Engineer: The target is a response regulatory domain-containing protein from Poaceae.

Target sequence: MAASLKALLVDDMAVERMVVSSMLRKFHCEITLAKNGKEAIDMFLEGNEFDIVVCDKDMPIMTGPEAVVKICAMGATDVKIGGVSADDNAMEAFMCAGADDFVPKPVRPEILQPMVQEVINKKKN

Starting minibinder: MTEEERRRQRRRRGARRLRHYQRRHERGESTAEDIEGLIEFILDLADQIPPETWAQLIRLLVEAAKDEEVNPRDMRKFLDKLGELIDELQ

This is the structural model for those sequences.
């Protein structure tokens, strides 16, 4: 069995968190939840390490791209960051902020699974 | 067991689960915990759900559970759509 991955899911919508959490669990991720960008940043400040971050765009307090900028500025270089939005125009904002991937809403298992698999494959090296 | 047999088994389990949630709705007993079960339900069938249907189911479920209380009218719409899906998969 592949090693368990540590995932941070950043989304302010309860049902969306539940759906994506259930997907990530099926992909053998250990999941930590943040309801907004500030909570996500606080987890990095507390010294938590993550293999993958899945981050929604439109959240109160701090948007997804704003959170990604801050995460990257803290030197989190081994983290795969995927941005999530219903707005295809959000892809540029996430990628400019430093995200590695973009996932359109509603999140589907067949789109999310390859992102997780890519991280698993890199850790096997 | 073959992959088609596994998919059929999941469909039959889905049909039984749908009746459970429909009965709870008819009795006015739908709760936030039902939302968790319904998410697992649609994920169990995810490989058999067309993309547009997936989008509709997620949107309806979000509306049914907005504000962390179950909205009966939106829950009915979700359950009806899920029933249409199950019938089509038969």
């Amino acid at each position: 069995m592949a090693a368990s991955l540590k995932a941070l899911l950043v989304d302010d919508m309860a049902v969306e968190r539940m759906v994506v959490s259930s997907m990530l669990r099926k992909f053998h991720c250990e999941i930590t939840l943040a309801k907004n960008g500030k909570e996500a940043i606080d987890m990095f400040l507390e010294g938590n390490e993550f293999d993958i971050v899945v981050c929604d765009k439109d959240m109160p307090i701090m948007t997804g791209p704003e959170a990604v900028v801050k995460i990257c500025a803290m030197g989190a270089t081994d983290v795969k960051i995927g941005g999530v939005s219903a707005d295809d125009n959000a892809m540029e904002a996430f990628m400019c902020a430093g995200a590695d991937d973009f996932v359109p809403k509603p999140v589907r298992p067949e789109i999310l699974q390859p992102m997780v698999q890519e991280v698993i494959n890199k850790k096997k090296n | 067991m073959t992959e088609e047999e596994r998919r059929r088994q999941r469909r039959r389990r889905g049909a039984r689960r749908l009746r459970h949630y429909q009965r709870r709705h008819e009795r006015g007993e739908s709760t936030a915990e039902d939302i968790e079960g319904l998410i697992e339900f649609i994920l169990d069938l995810a490989d058999q759900i067309p993309p547009e249907t997936w989008a509709q189911l997620i949107r309806l479920l979000v509306e049914a559970a907005k504000d962390e209380e179950v909205n009966p009218r939106d829950m009915r719409k979700f359950l009806d759509k899920l029933g249409e899906l199950i019938d089509e998969l038969q």

Analyst: All structures and binding outcomes here are computed, not measured.

Engineer: Binder E36 rests against target M18, and binder I39 against M18 and V19. If the starting design acquires E36R and I39V, which way does binding move?

Analyst: Probably nowhere, so the start remains the parent. R36 only grazes M18, while V39 keeps both contacts, suggesting that a smaller hydrophobic side chain suffices.

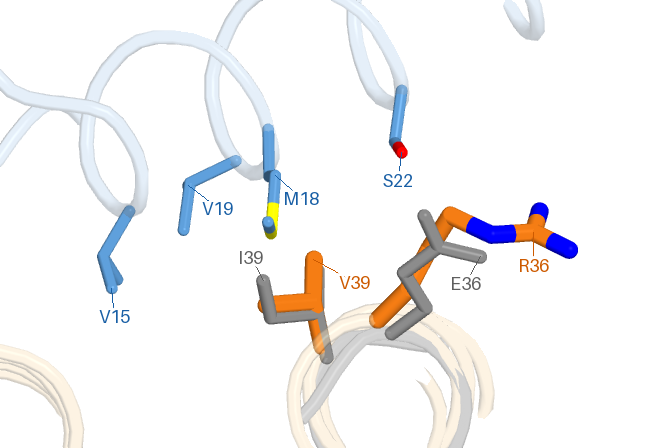
E36R and I39V near target M18, V19 and S22, with old side chains gray, new ones orange and target residues blue. The close-ups each come from a single predicted structure, whose polar contacts are dashed; a bond that most other predictions lack is treated as absent in the text.

Engineer: Does I39E, at that same contact with target M18 and V19, make the binder less effective?

Analyst: Yes, far less, by prediction. No reliable pose emerges, plausibly because burying a charge against hydrophobic residues is costly.

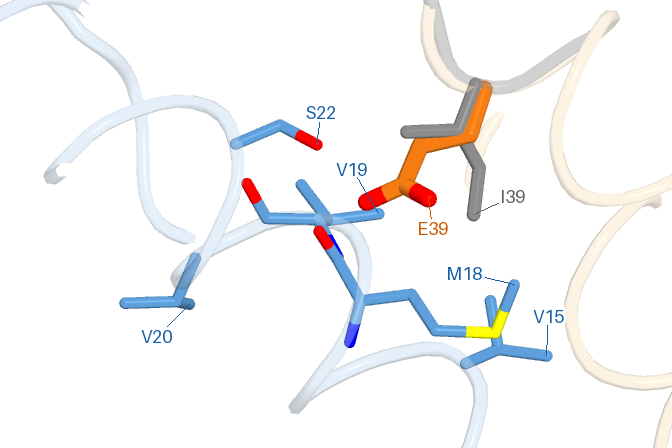
I39E laid onto the parent's pose, near target M18 and V19.

Engineer: What does E36Q, at the position lying against target M18, do to affinity?

Analyst: It raises predicted affinity, making this candidate the parent. Q36 keeps that contact, and its neutral amide adds a hydrogen bond to target S22, which likely explains the gain.

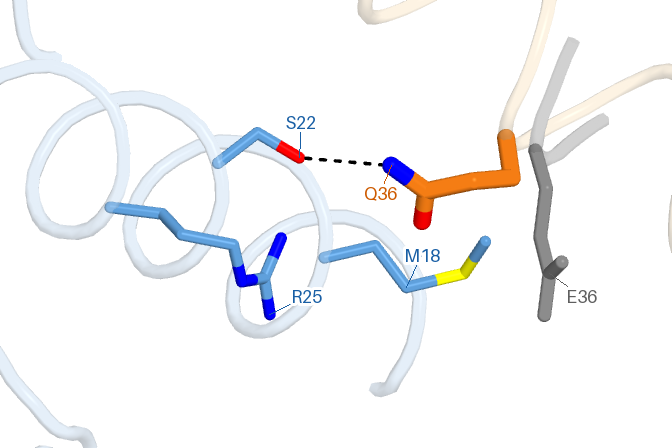
E36Q near target M18, S22 and R25.

Engineer: Binder F41 has no lasting target contact, and A65 only brushes target V15. Would F41I with A65G disrupt binding?

Analyst: No, predicted binding improves, and both carry forward. Neither gains a contact, though binder I35 picks up target V15 and Q36 stops leaning on target M18. These contacts don't clearly explain the improvement.

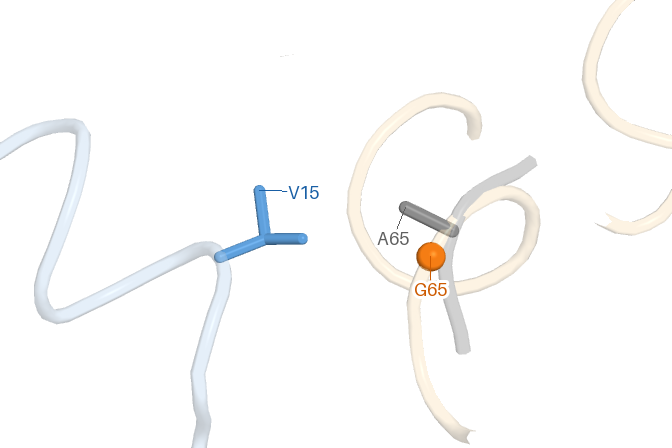
A65G beside target V15.

Engineer: Binder L43 sits against target S22, M23 and K26, and I58 against target V19 and P106. True or false: L43Y with I58Y would outperform the parent.

Analyst: False, it is predicted to fall far short. Y43 trades S22 for target P109, Y58 adds target E16, and binder Q36 loses its hydrogen bond. One or both rings may be too bulky.

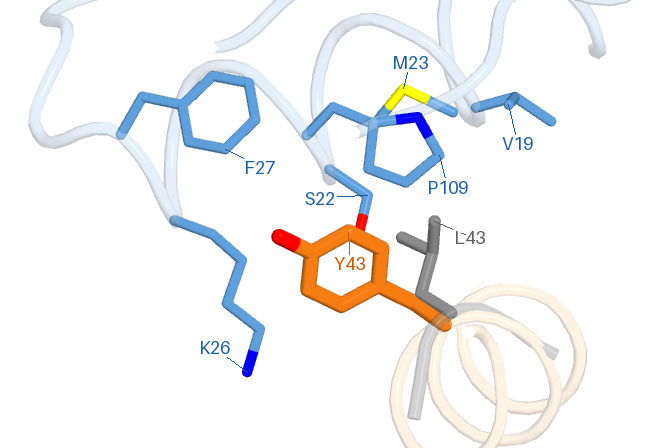
L43Y among target S22, M23, K26 and P109.

Engineer: Binder A32 grazes target M18, and A55 meets target P106. If the parent acquires A32M and A55D, where does binding go?

Analyst: Upward, most likely, and both join the parent. M32 skims target A14, V15 and M18, while D55 keeps P106 and forms a salt bridge with target R108. Binder R59 replaces W54 against P106, and binder E68 reaches A14. The charge pairing is a plausible cause, but neither substitution is isolated.

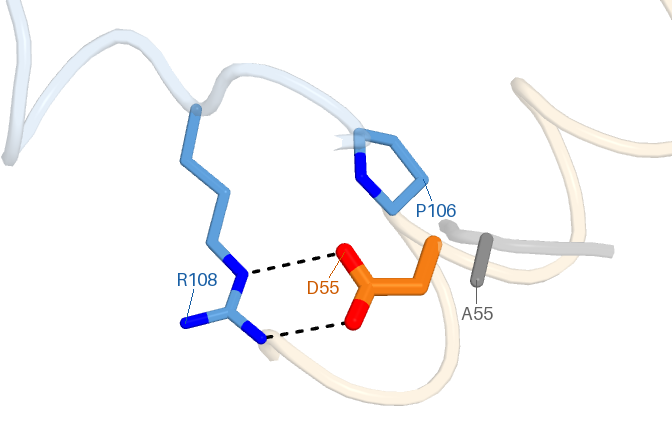
A55D beside target P106 and R108.

Engineer: Binder P51 touches target R108. Binder W54 contacts target M23, R108 and P109 and hydrogen-bonds to V107's backbone. Do P51E and W54Y make the binder less effective?

Analyst: No, about equally effective in the predictions, so the parent stays. E51 keeps R108, and Y54 loses M23 but lies against V107, R108 and P109. Tyrosine retains the backbone bond, which may be why it serves.

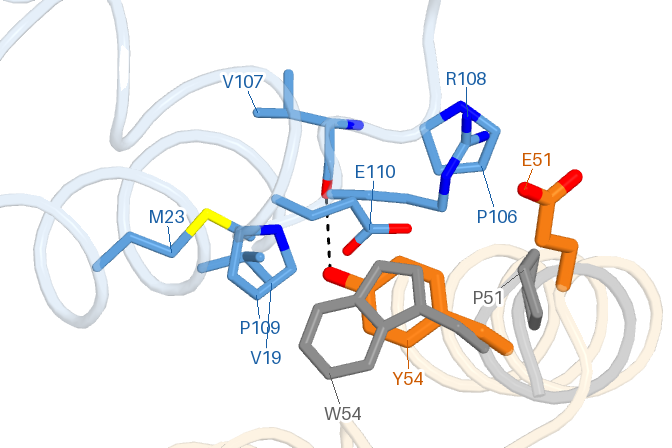
P51E and W54Y near target M23, V107, R108 and P109.

Engineer: Binder I35 lies against target V15 and M18. What does I35F, together with W54Y again, do to affinity?

Analyst: Nothing meaningful, as modelled, so neither is kept. F35 holds both contacts and Y54 behaves as before, while binder V62 gains target E16 and P51 leaves target R108. Position 35 apparently has room for a ring.

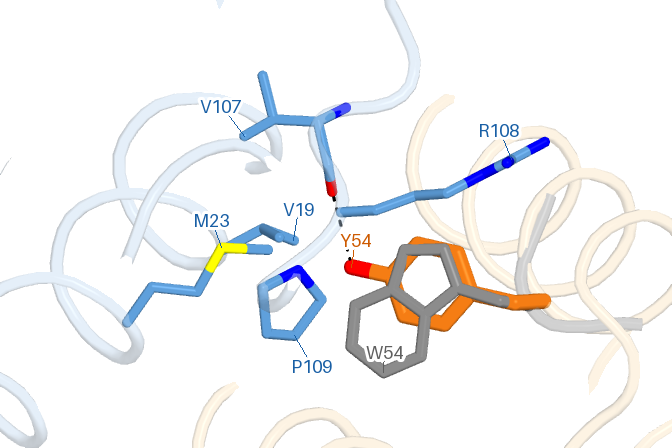
W54Y near target M23, V107, R108 and P109.

Engineer: Binder L43 meets target S22, M23 and K26, while G65 brushes target V15. Would L43W with G65Y disrupt binding?

Analyst: Yes, predicted binding weakens. W43 adds target P109 and a hydrogen bond to S22, Y65 presses on V15, and binder K66 reaches target M13. However, binder Q36, W54 and E68 lose target S22, M23 and A14 respectively, so the extra bulk may displace useful contacts.

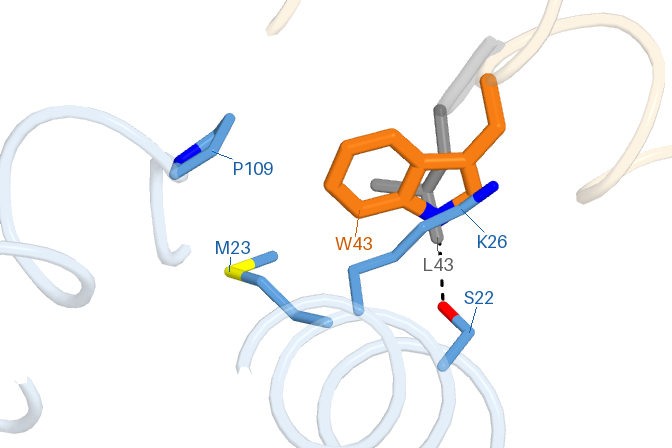
L43W among target S22, M23, K26 and P109.

Engineer: Binder L61 hardly reaches target V15. True or false: L61Y would outperform the parent.

Analyst: False, a tie is expected and the parent stands. Y61 settles against target V15 and V19. Target M18 passes from binder I35 and I39 to M32 and Q36, so gains and losses may cancel.

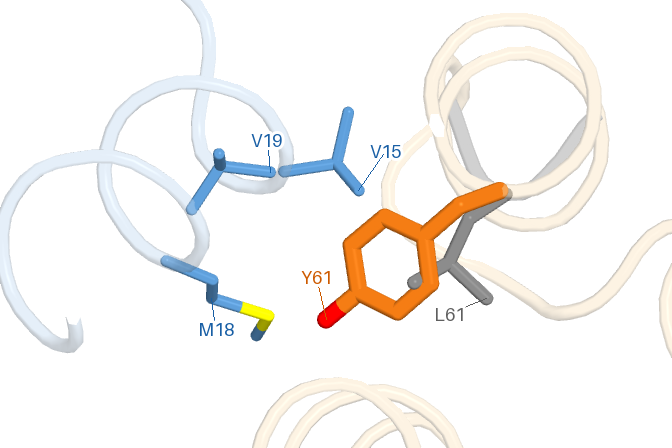
L61Y near target V15, M18 and V19.

Engineer: Binder R59 touches target P106, and V62 touches target V15. With R59V and V62N, which way would binding move?

Analyst: It probably stays flat, so neither carries forward. V59 largely loses P106, while N62 keeps V15 and hydrogen-bonds to target E16's side chain and backbone. Those bonds may only repay the cost of shedding water.

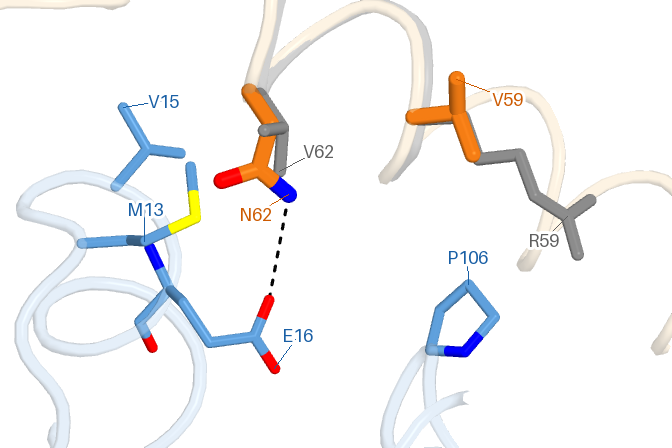
R59V and V62N near target V15, E16 and P106.

Engineer: Binder M32 skims target A14, V15 and M18, and D55 touches target P106 and pairs with R108. Do M32W and D55W make the binder less effective?

Analyst: Yes, by prediction. W32 sits more firmly on its neighbours and W55 contacts target K105 and P106, but the salt bridge disappears, along with binder P51's and R59's contacts. Extra packing seemingly fails to compensate.

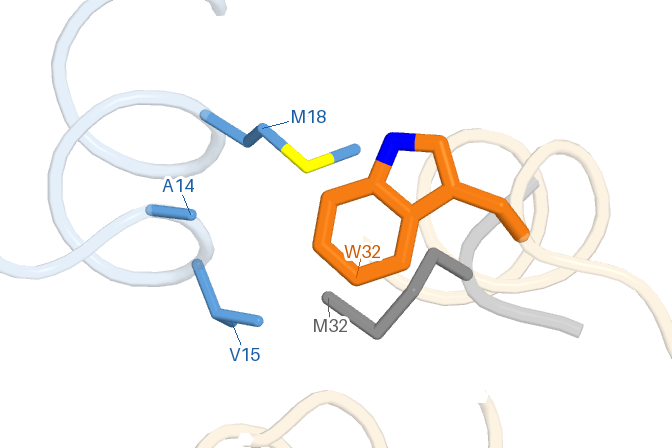
M32W near target A14, V15 and M18.

Engineer: Binder R7 and H25, in helix 1, make no consistent target contact. What do R7K and H25N do to affinity?

Analyst: Computed affinity holds steady, and the parent is unchanged. Neither new residue engages the target either, which presumably explains it.

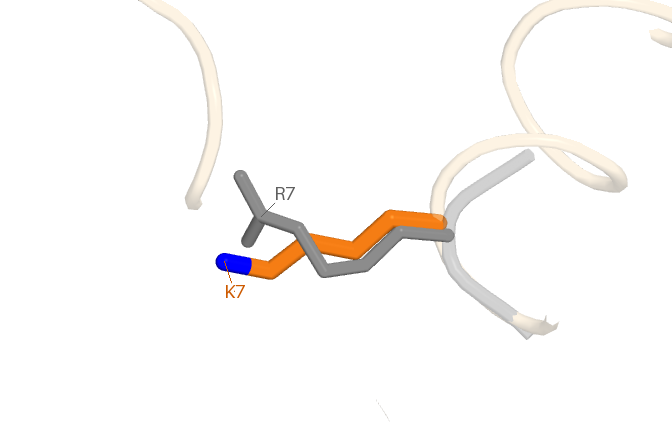
R7K, with no target residue close enough to draw.

Engineer: Would L43P with L61R disrupt binding? The first leucine meets target S22, M23 and K26, and the second grazes target V15.

Analyst: Yes, severely, according to the predictions, which yield no dependable pose. Proline may distort binder helix 2, and arginine may put charge against a hydrophobic patch.

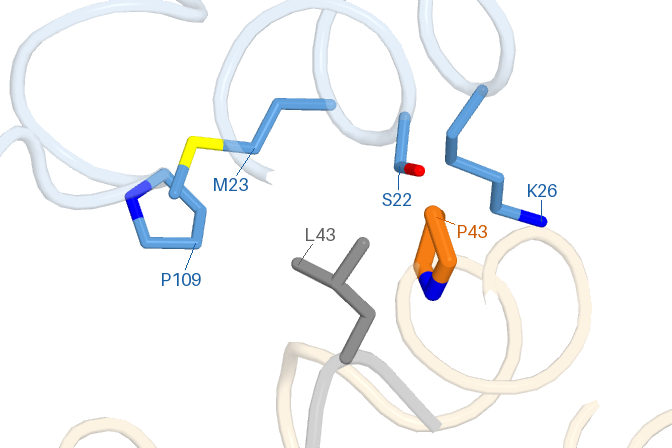
L43P near target S22, M23, K26 and P109.

Engineer: Binder E68, in a loop, touches target A14, while D80 in helix 4 has no stable contact. True or false: E68D with D80R would beat the parent.

Analyst: False, they tie in the predictions, and the parent stays. The shorter D68 scarcely reaches A14 and R80 engages nothing, suggesting that the loop contact matters little.

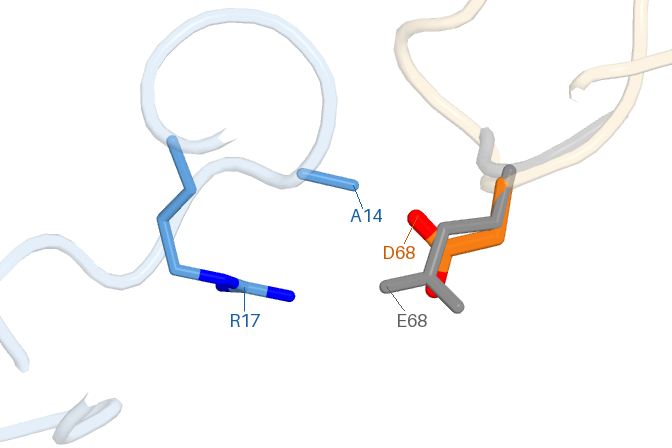
E68D near target A14 and R17.

Engineer: Binder E40 has no regular target partner, and P51 lies against target R108. If the parent takes E40D and P51R, where does binding move?

Analyst: Probably nowhere, so neither is retained. D40 brushes target S22, and R51 keeps R108. Position 51 seems to accept either charge.

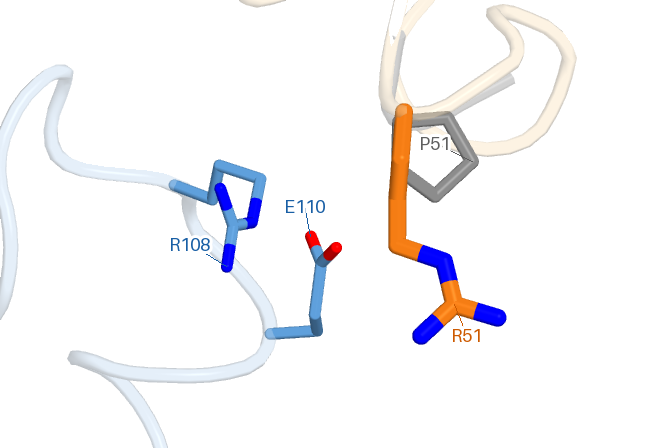
P51R near target R108 and E110.

Engineer: Binder R59 rests on target P106. Does R59Y make the binder less effective?

Analyst: No, it is expected to match the parent, which stays. Y59 has no persistent target contact, so this position appears dispensable.

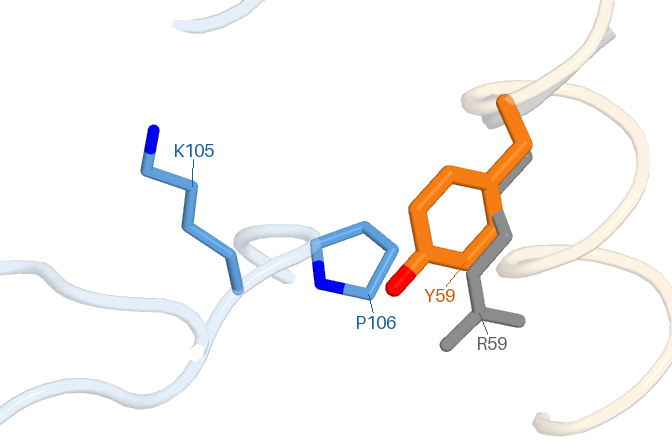
R59Y near target K105 and P106.

Engineer: Binder L43 contacts target S22, M23 and K26, and D55 contacts target P106 and R108. What do L43D and D55I do to affinity?

Analyst: They lower predicted affinity. D43 hydrogen-bonds to S22 and, through backbone, to K26, but loses M23. I55 keeps P106 without the salt bridge, and binder Q36 loses its bond to S22. Any of these losses could contribute.

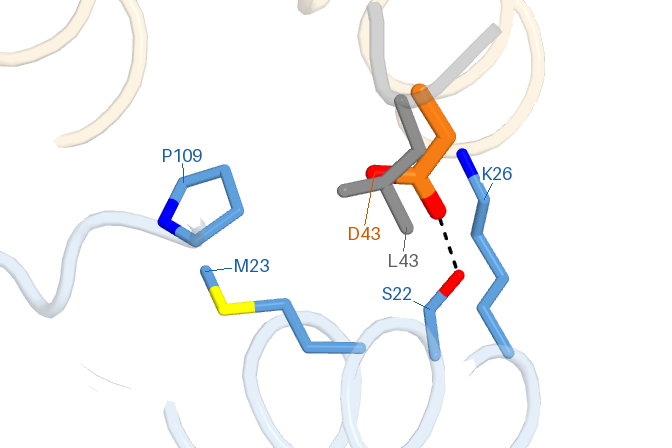
L43D near target S22, M23 and K26.

Engineer: Binder W54 spans target M23 and V107 through P109, while L61 grazes target V15. Would W54M with L61G disrupt binding?

Analyst: Yes, modelled binding drops. M54 keeps R108 and P109 but loses M23 and the V107 backbone bond. G61 stays marginal, and binder I35, Q36 and I39 each lose an interaction. Losing the aromatic donor could be responsible, as could glycine loosening helix 3.

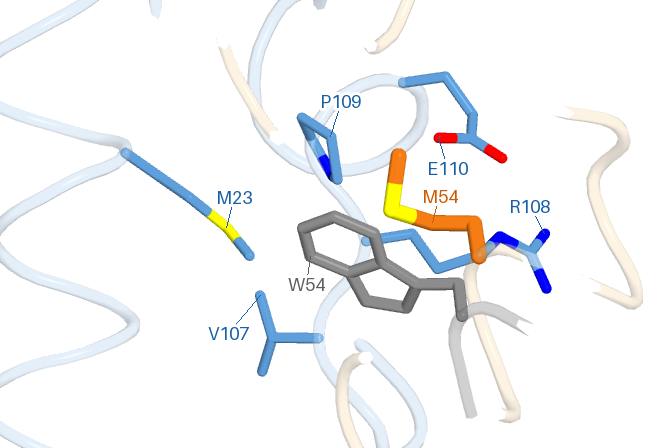
W54M near target M23, V107, R108 and P109.

Engineer: Which candidate is best overall?

Analyst: The one carrying A32M, E36Q, F41I, A55D and A65G, which is predicted to bind far better than the start, with a confidently modelled interface.

Its sequence: MTEEERRRQRRRRGARRLRHYQRRHERGESTMEDIQGLIEIILDLADQIPPETWDQLIRLLVEAGKDEEVNPRDMRKFLDKLGELIDELQ

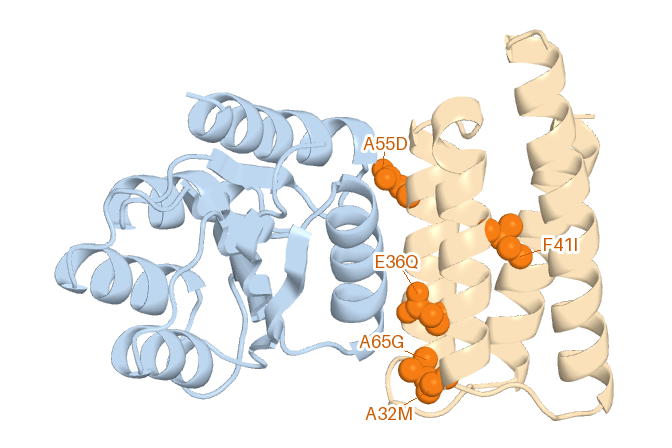
The final complex, with the target pale blue, the binder pale orange and side chains that differ from the start as orange spheres.

Engineer: What does this target want from a binder?

Analyst: The predictions favor hydrophobic side chains at binder positions 35, 39, 43 and 58, on helices 2 and 3, covering target V15, M18, V19, M23 and P106. Around that patch, they favor glutamine at 36 for target S22, aspartate at 55 for target R108, and tryptophan or tyrosine at 54 to bond with target V107's backbone. Binder positions 51, 59, 62 and 68 look more forgiving.

They disfavor glutamate at 39. With less certainty, because the substitutions come in pairs, they also argue against replacing binder L43 with an aromatic residue, aspartate or proline, enlarging I58, giving up the salt bridge or backbone bond, and placing arginine or glycine at 61.